# Minibinder variants against a STAS/SEC14 domain-containing protein

The target was a STAS/SEC14 domain-containing protein from Bacteroidota.

Target sequence: MRLYTHPKLRITVEEINSIPYIKEVWRGILNPVVFRDLINTSLDIYAKEIKKYKITGQDKFLLFADVTELEMIRQEEITWLDSEINPQYEKLGFTHQAVLSPITQLASNKVDEYNTEDDNAPFVTKTFKDHKKALKWFMNDISK

Starting binder: MTVEEKADEILEHFKKDVSPEEYEEFKIIMTDFVKNGPGSVVFIPGKIPIDDLQKYLDKILENQ

Predicted complex (target, then binder):
């Protein structure tokens, strides 16, 4: 189900084994003003969407961020996401954030610094090069 | 040269490699790169030829 469409960002609800999760697809060159506005817009959307899933008794929530078509972003936006936005994702009820990074090692190294170091934290961020590995990671944690 | 003039020069050099609808975005990010130096922008390989961009940016920074 499509939740939001913008030239730089598409947000959909996807399913893995009948479990709904939120997928973001980012594209192109992200100027800071547009990026931060889109992130703040997405938070309003996610608040409504997670509320619907909580009513069904779901307690594990995946945010899947696909950045494979992203071209340029400031380092300050990555720092801002970590310091200002990730705490808000946790407060909304997200338990997992999977980042699907480009295959190239240089881009992966910058995104790897974004990962959560403690796998037992209530909200865990991890970076993947493979879409299926990201979903397997989430599904393994659901079955705990 | 001002920060804005350097960003404009960078855009003119890469105009053929950047979609017209992304010119303003490219200029905004390159303005920040000129102000803050290497490492302030994360480049993700794809449509923009990263090796050419890095080479040109190294040249621009040498002239500061």

All structures and binding outcomes here were predicted rather than measured, and experiments might disagree.

1. E25D was expected to improve binding greatly over the starting binder. On the binder's second helix, E25 had rested against target I29 and N31 and hydrogen-bonded to N31. D25 kept these contacts and added a salt bridge to target K8, so the shorter side chain probably placed its charge better. This candidate became the reference, the design on which further edits were made and judged.

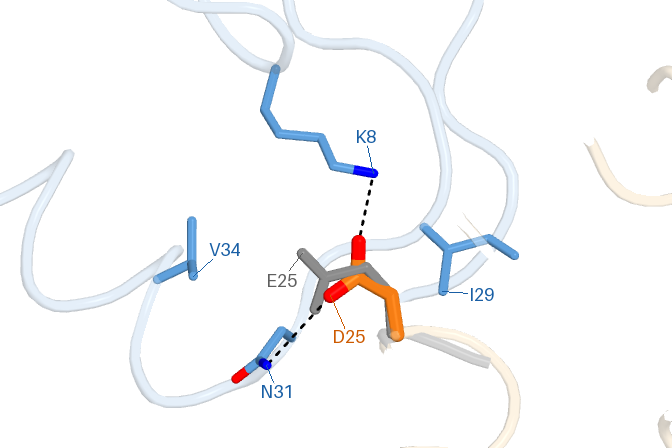
E25D beside target K8, I29, N31 and V34, with the old side chain in gray, the new one in orange and target residues in blue. The close-ups each come from a single predicted structure, whose polar contacts are dashed; the discussion ignores those that don't recur across predictions.

2. Against the reference, the E22V, V42F and F43Y candidate lost heavily on predicted affinity. On the second helix, V22 gave up a salt bridge to target K8 and a hydrogen bond to the target I29 backbone. On the binder's strand, F42 kept its backbone pairing with target I73, and Y43 stayed against target M72. The missing polar contacts were a plausible cause, though no edit was isolated.

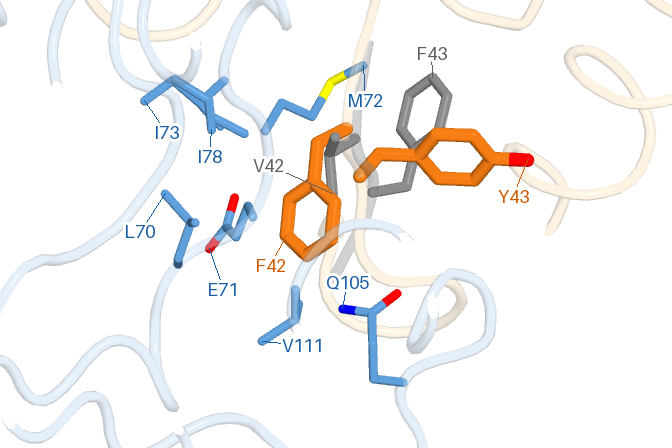
V42F and F43Y near target M72, I73, I78 and Q105.

3. E22N, I29L and P45S were evaluated together, and the binding prediction was favorable. N22 hydrogen-bonded to target K8 and the I29 backbone without holding a negative charge near target E71. Binder L29 extended the helix's packing from target M72 and I73 to I29 and R74. In the loop after the strand, S45 bonded to the backbone of target T68 and L70, donating hydrogen bonds as proline could not. Any of these might have helped, and all three edits entered the reference.

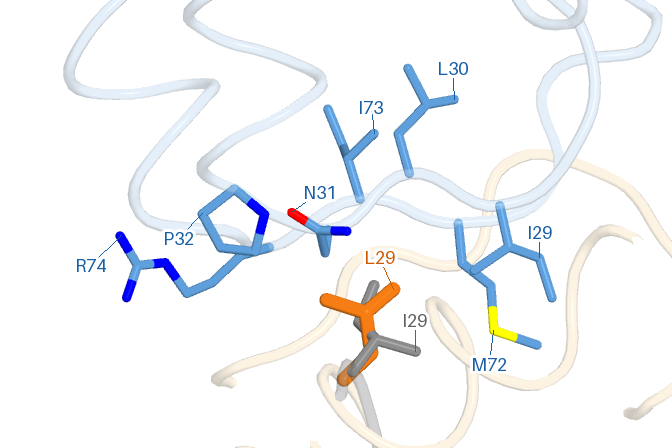
Binder I29L among target I29, M72, I73 and R74.

4. N22M, F26Y and I44H were expected to weaken binding severely. The candidate could not be placed reliably on the target, so its contacts were unknown. In the reference, N22 had bonded to target K8, F26 had covered target I29 and M72, and I44 had nestled against target L70, I73 and P102. A polar histidine may have suited that last, hydrophobic patch poorly.

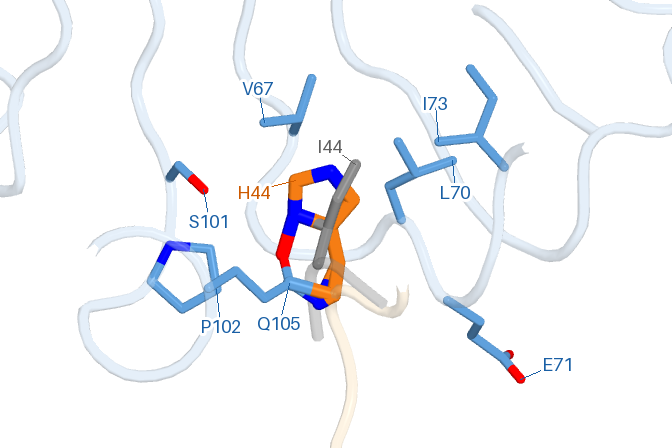
I44H with target L70, E71, I73 and P102.

5. The V18W candidate trailed the reference on predicted affinity. Binder loop residue V18 had only grazed target I29, whereas tryptophan lay against both I29 and M72. However, binder N22 and D25 lost their hydrogen bonds to the target backbone at I29 and N31, suggesting that the bulky ring displaced the neighboring helix.

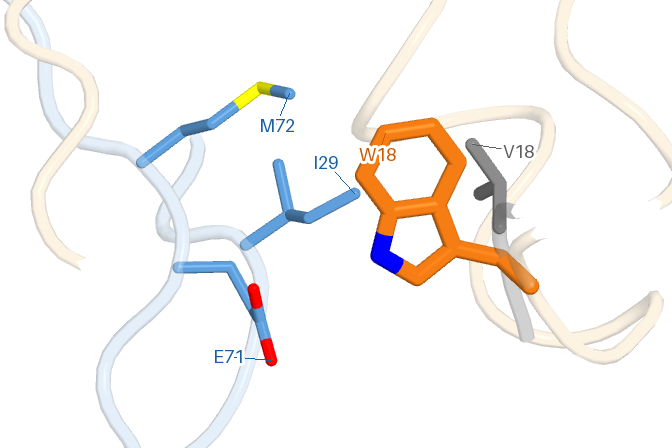
V18W beside target I29, E71 and M72.

6. For N22Q, the binding prediction was neutral. Glutamine preserved the hydrogen bonds to target K8 and the I29 backbone and added one to target E71, while binder D25 lost its bond to the target N31 backbone. Either amide seemed acceptable here, and the reference kept N22.

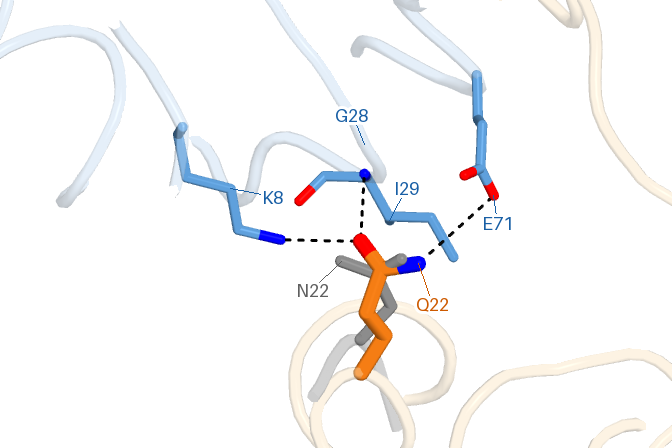
N22Q near target K8, G28, I29 and E71.

7. D25L was expected to weaken binding sharply. Leucine still touched target I29 and N31 but could form neither the salt bridge to target K8 nor the hydrogen bonds to N31. Binder N22 also lost its bond to the target backbone. This single edit suggested that hydrophobic contact could not replace the aspartate's polar interactions.

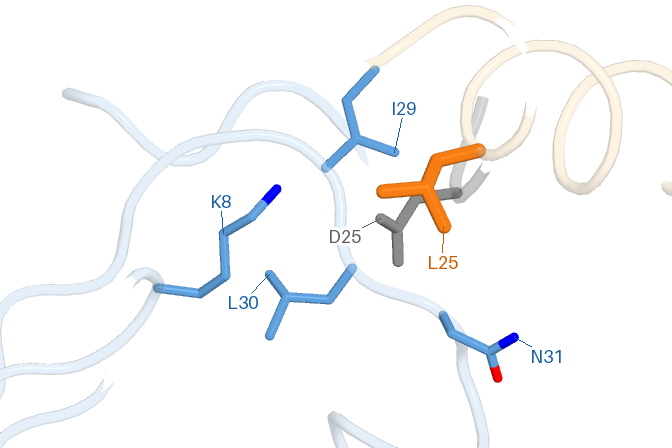
D25L against target K8, I29, L30 and N31.

8. Against the reference, the F43Y, I44T and I50L candidate lost on modelled affinity. Y43 found new packing on target V67, L70, S101 and P102, but the smaller, more polar T44 left the L70, I73 and P102 patch, keeping only its backbone bond to target E71. On the third helix, L50 lost touch with target L106. The tyrosine's gains apparently did not cover these losses.

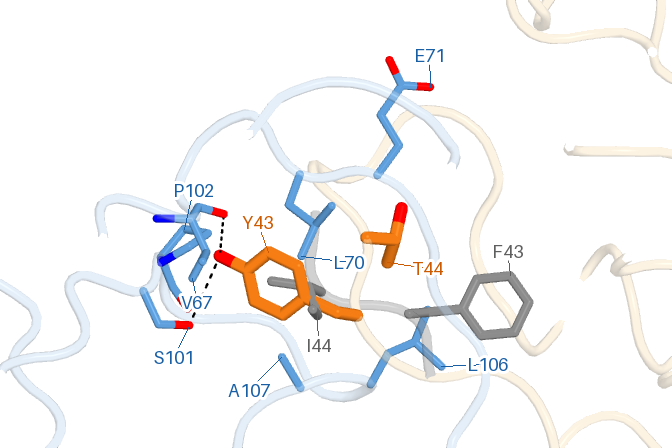
F43Y and I44T near target V67, L70, E71, S101 and P102.

9. I28Y and S45I were assessed together, and the binding prediction was unfavorable. On the second helix, Y28 reached target P32 as well as N31. I45 lay along target T68, L70, E71 and P102 but lacked serine's hydrogen bonds to that loop's backbone. Trading those bonds for packing was a likely cost, although the tyrosine could have contributed.

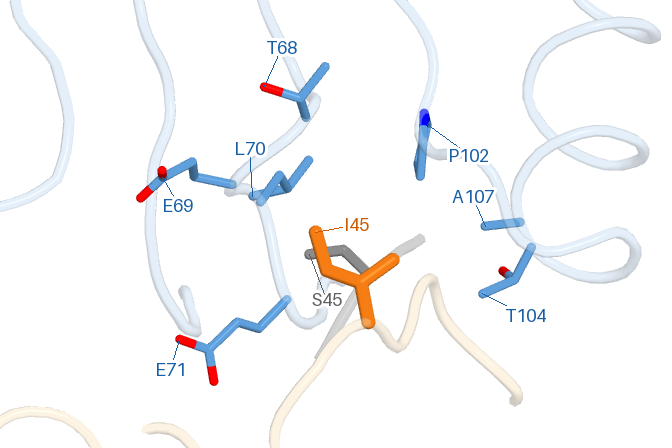
S45I along target T68, L70, E71 and P102.

10. G39Q was expected to leave binding about as it was. Glycine in this binder loop had only brushed target Q75, and glutamine merely skimmed Q75 and K110. The position appeared peripheral, and the edit was not kept.

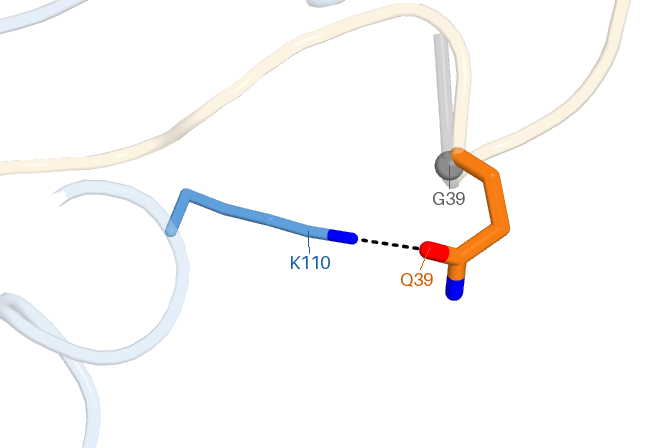
G39Q near target K110.

11. The D25M, I28S and S40H candidate fell behind the reference on predicted affinity. M25 spread over target I29, L30, N31 and V34 but surrendered the K8 salt bridge and the N31 hydrogen bonds. S28 bonded to target N31, and H40 to target E76. These additions seemed insufficient to replace the aspartate, though the effects were not separated.

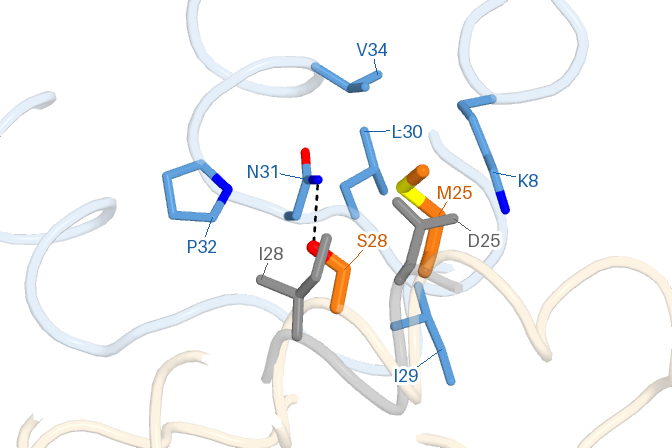
D25M and I28S beside target K8, I29, L30, N31 and V34.

12. E21D drew a neutral binding prediction. Both acids sat on the second helix at the fringe of target K8, so shortening the side chain had little contact to alter. The reference retained E21.

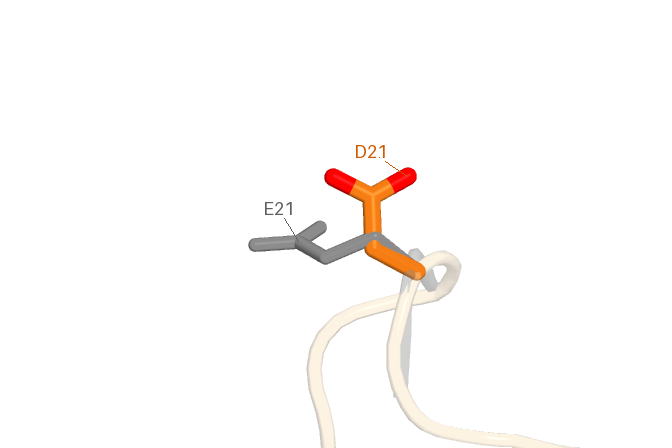
E21D on the binder, with no target residue near enough to be drawn.

13. D25I and S45H were expected to weaken binding greatly. Like leucine before it, I25 touched target I29 and N31 without the aspartate's polar bonds. H45 paired through its backbone with target L70 and E71 but lost the serine hydroxyl's bonds to T68 and L70. Both edits probably removed useful polar anchors.

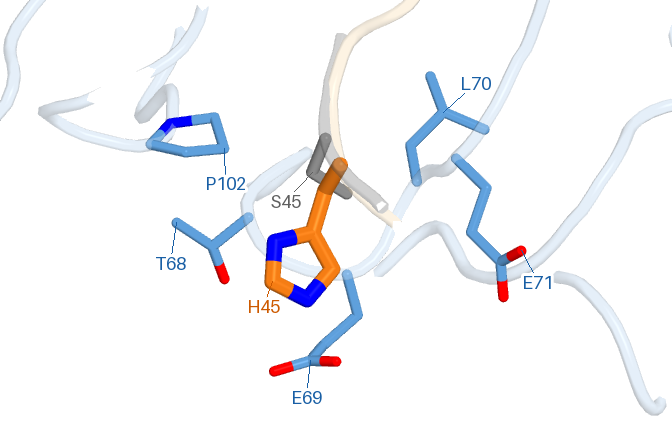
S45H near target T68, E69, L70 and E71.

14. Against the reference, the S40N candidate lost on computed affinity. This binder loop position kept its backbone hydrogen bond to target Q75, so its own contacts did not explain the result. Farther along, binder S45 lost its side-chain bonds to target T68 and L70 while K47 gained a salt bridge to target E71, hinting at an indirect shift.

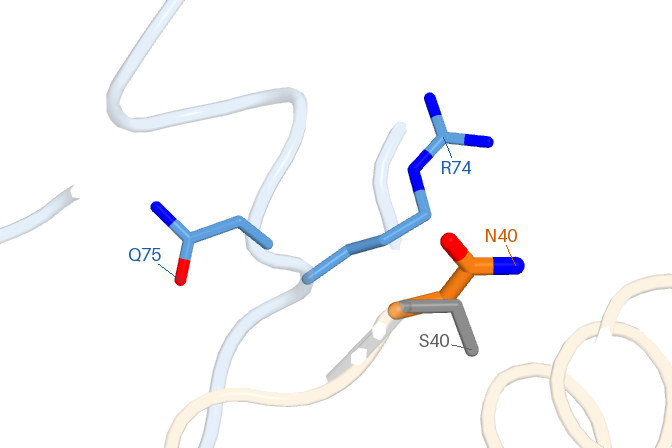
S40N beside target R74 and Q75.

15. N22E and L29M were evaluated together, and the binding prediction was unfavorable. M29 touched the same target residues as leucine. E22 restored a salt bridge to target K8, but binder D25 lost contact with target L30 and the N31 backbone, and binder I44 left target I73. A second acid beside K8 may have fitted less well than the amide, though methionine could have shared the blame.

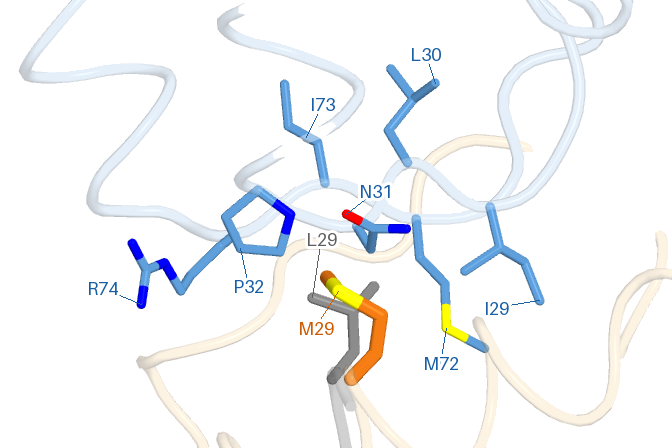
Binder L29M among target I29, M72, I73 and R74.

16. F43S and G46S were expected to improve binding. On the strand, S43 gave up phenylalanine's packing against target M72. In the following loop, where glycine had scarcely reached target E71, S46 formed a backbone hydrogen bond with E71 and lay against E71 and M72. Removing the ring may have let the loop settle closer, but neither edit was tested alone. Both joined the reference.

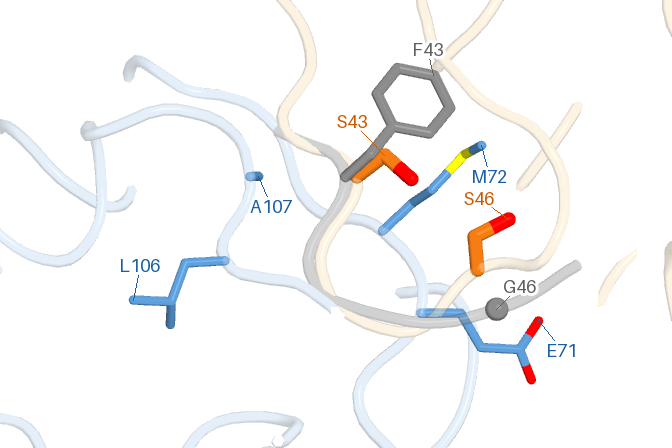
F43S and G46S near target E71, M72, L106 and A107.

17. The D32Y and S45E candidate fell far below the reference on predicted affinity. On the second helix, Y32 touched target P32 and R74 but lost the R74 salt bridge. E45 kept only the backbone pairing with target L70 and put an acid beside a target loop already carrying E69 and E71. Lost hydroxyl bonds and charge repulsion were plausible costs, alongside the missing bridge.

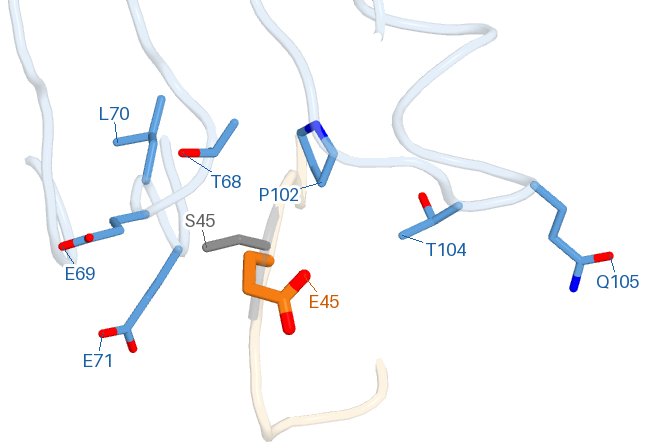
S45E along target T68, E69, L70 and E71.

18. For N22E with S43F, the binding prediction was unfavorable. E22 regained the salt bridge to target K8 but sat near the like charge of target E71. F43 returned to target M72, while binder L29 lost its packing against target I73 and R74. Repulsion, crowding or both may have loosened the helix's fit.

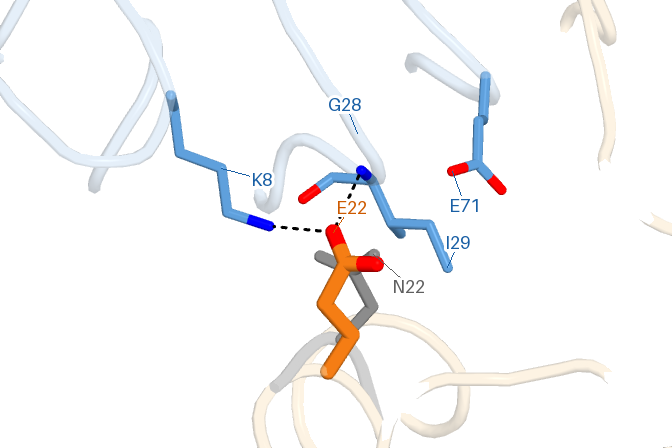
N22E near target K8, G28, I29 and E71.

19. F26M and S46Y were expected to leave binding roughly unchanged. M26 covered target I29 and M72 as phenylalanine had. Y46 left target E71 and M72, and binder D32 lost its salt bridge to target R74. New packing by binder V18, N22 and V41, on target I29, G28 and M72 respectively, may have compensated. Neither edit was kept.

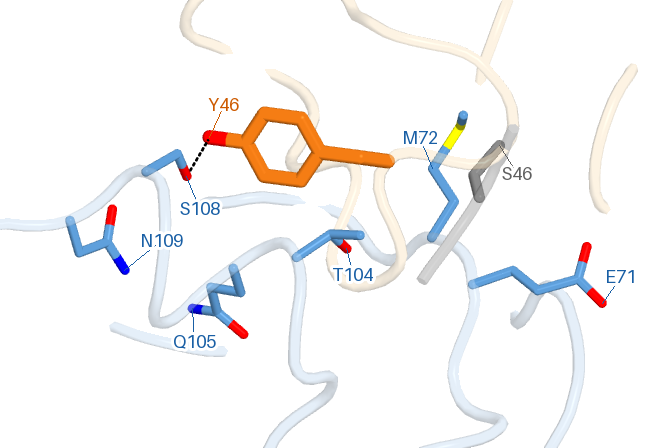
S46Y with target E71, M72 and T104.

The best design overall was candidate 16, which carried E22N, E25D, I29L, F43S, P45S and G46S and was predicted to bind far better than the start.

Final binder: MTVEEKADEILEHFKKDVSPENYEDFKILMTDFVKNGPGSVVSISSKIPIDDLQKYLDKILENQ

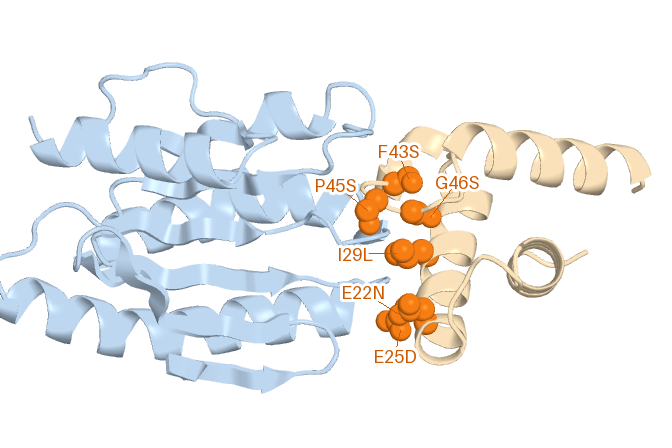
The final complex, with the target in pale blue, the binder in pale orange and side chains that differ from the start as orange spheres.

On the binder's second helix, the predictions favored polar anchors beside a hydrophobic center. The clearest preference was aspartate at position 25, engaging target K8 and N31: glutamate and leucine each did far worse in single-edit comparisons. Position 22 did best with a neutral amide, asparagine or glutamine, between target K8 and E71. Hydrophobic side chains at 26 and 29 covered target I29, M72 and I73, with methionine apparently tolerated at 26. Binder D32 paired with target R74, although one candidate lost that bridge at no evident net cost.

Along the binder's strand and flanking loops, the predictions favored backbone pairing from positions 40, 42 and 44 to 46 with target Q75, I73, E71 and L70. The best arrangement had serine at 40, aliphatic V42 and I44 against target I78 and the L70, I73 and P102 patch, and a small hydroxyl side chain at 45. Serines at 43 and 46 were favored as a pair, though S46 appeared replaceable. Most of these preferences came from combined edits and were less certain than the one at 25.

The predictions disfavored candidates with hydrophobic residues at binder positions 22 or 25, an acid at 22, polar residues at 44, larger side chains at 45, asparagine at 40 or tryptophan at 18. Added packing generally failed to repay the loss of the polar contacts at 25 and 45.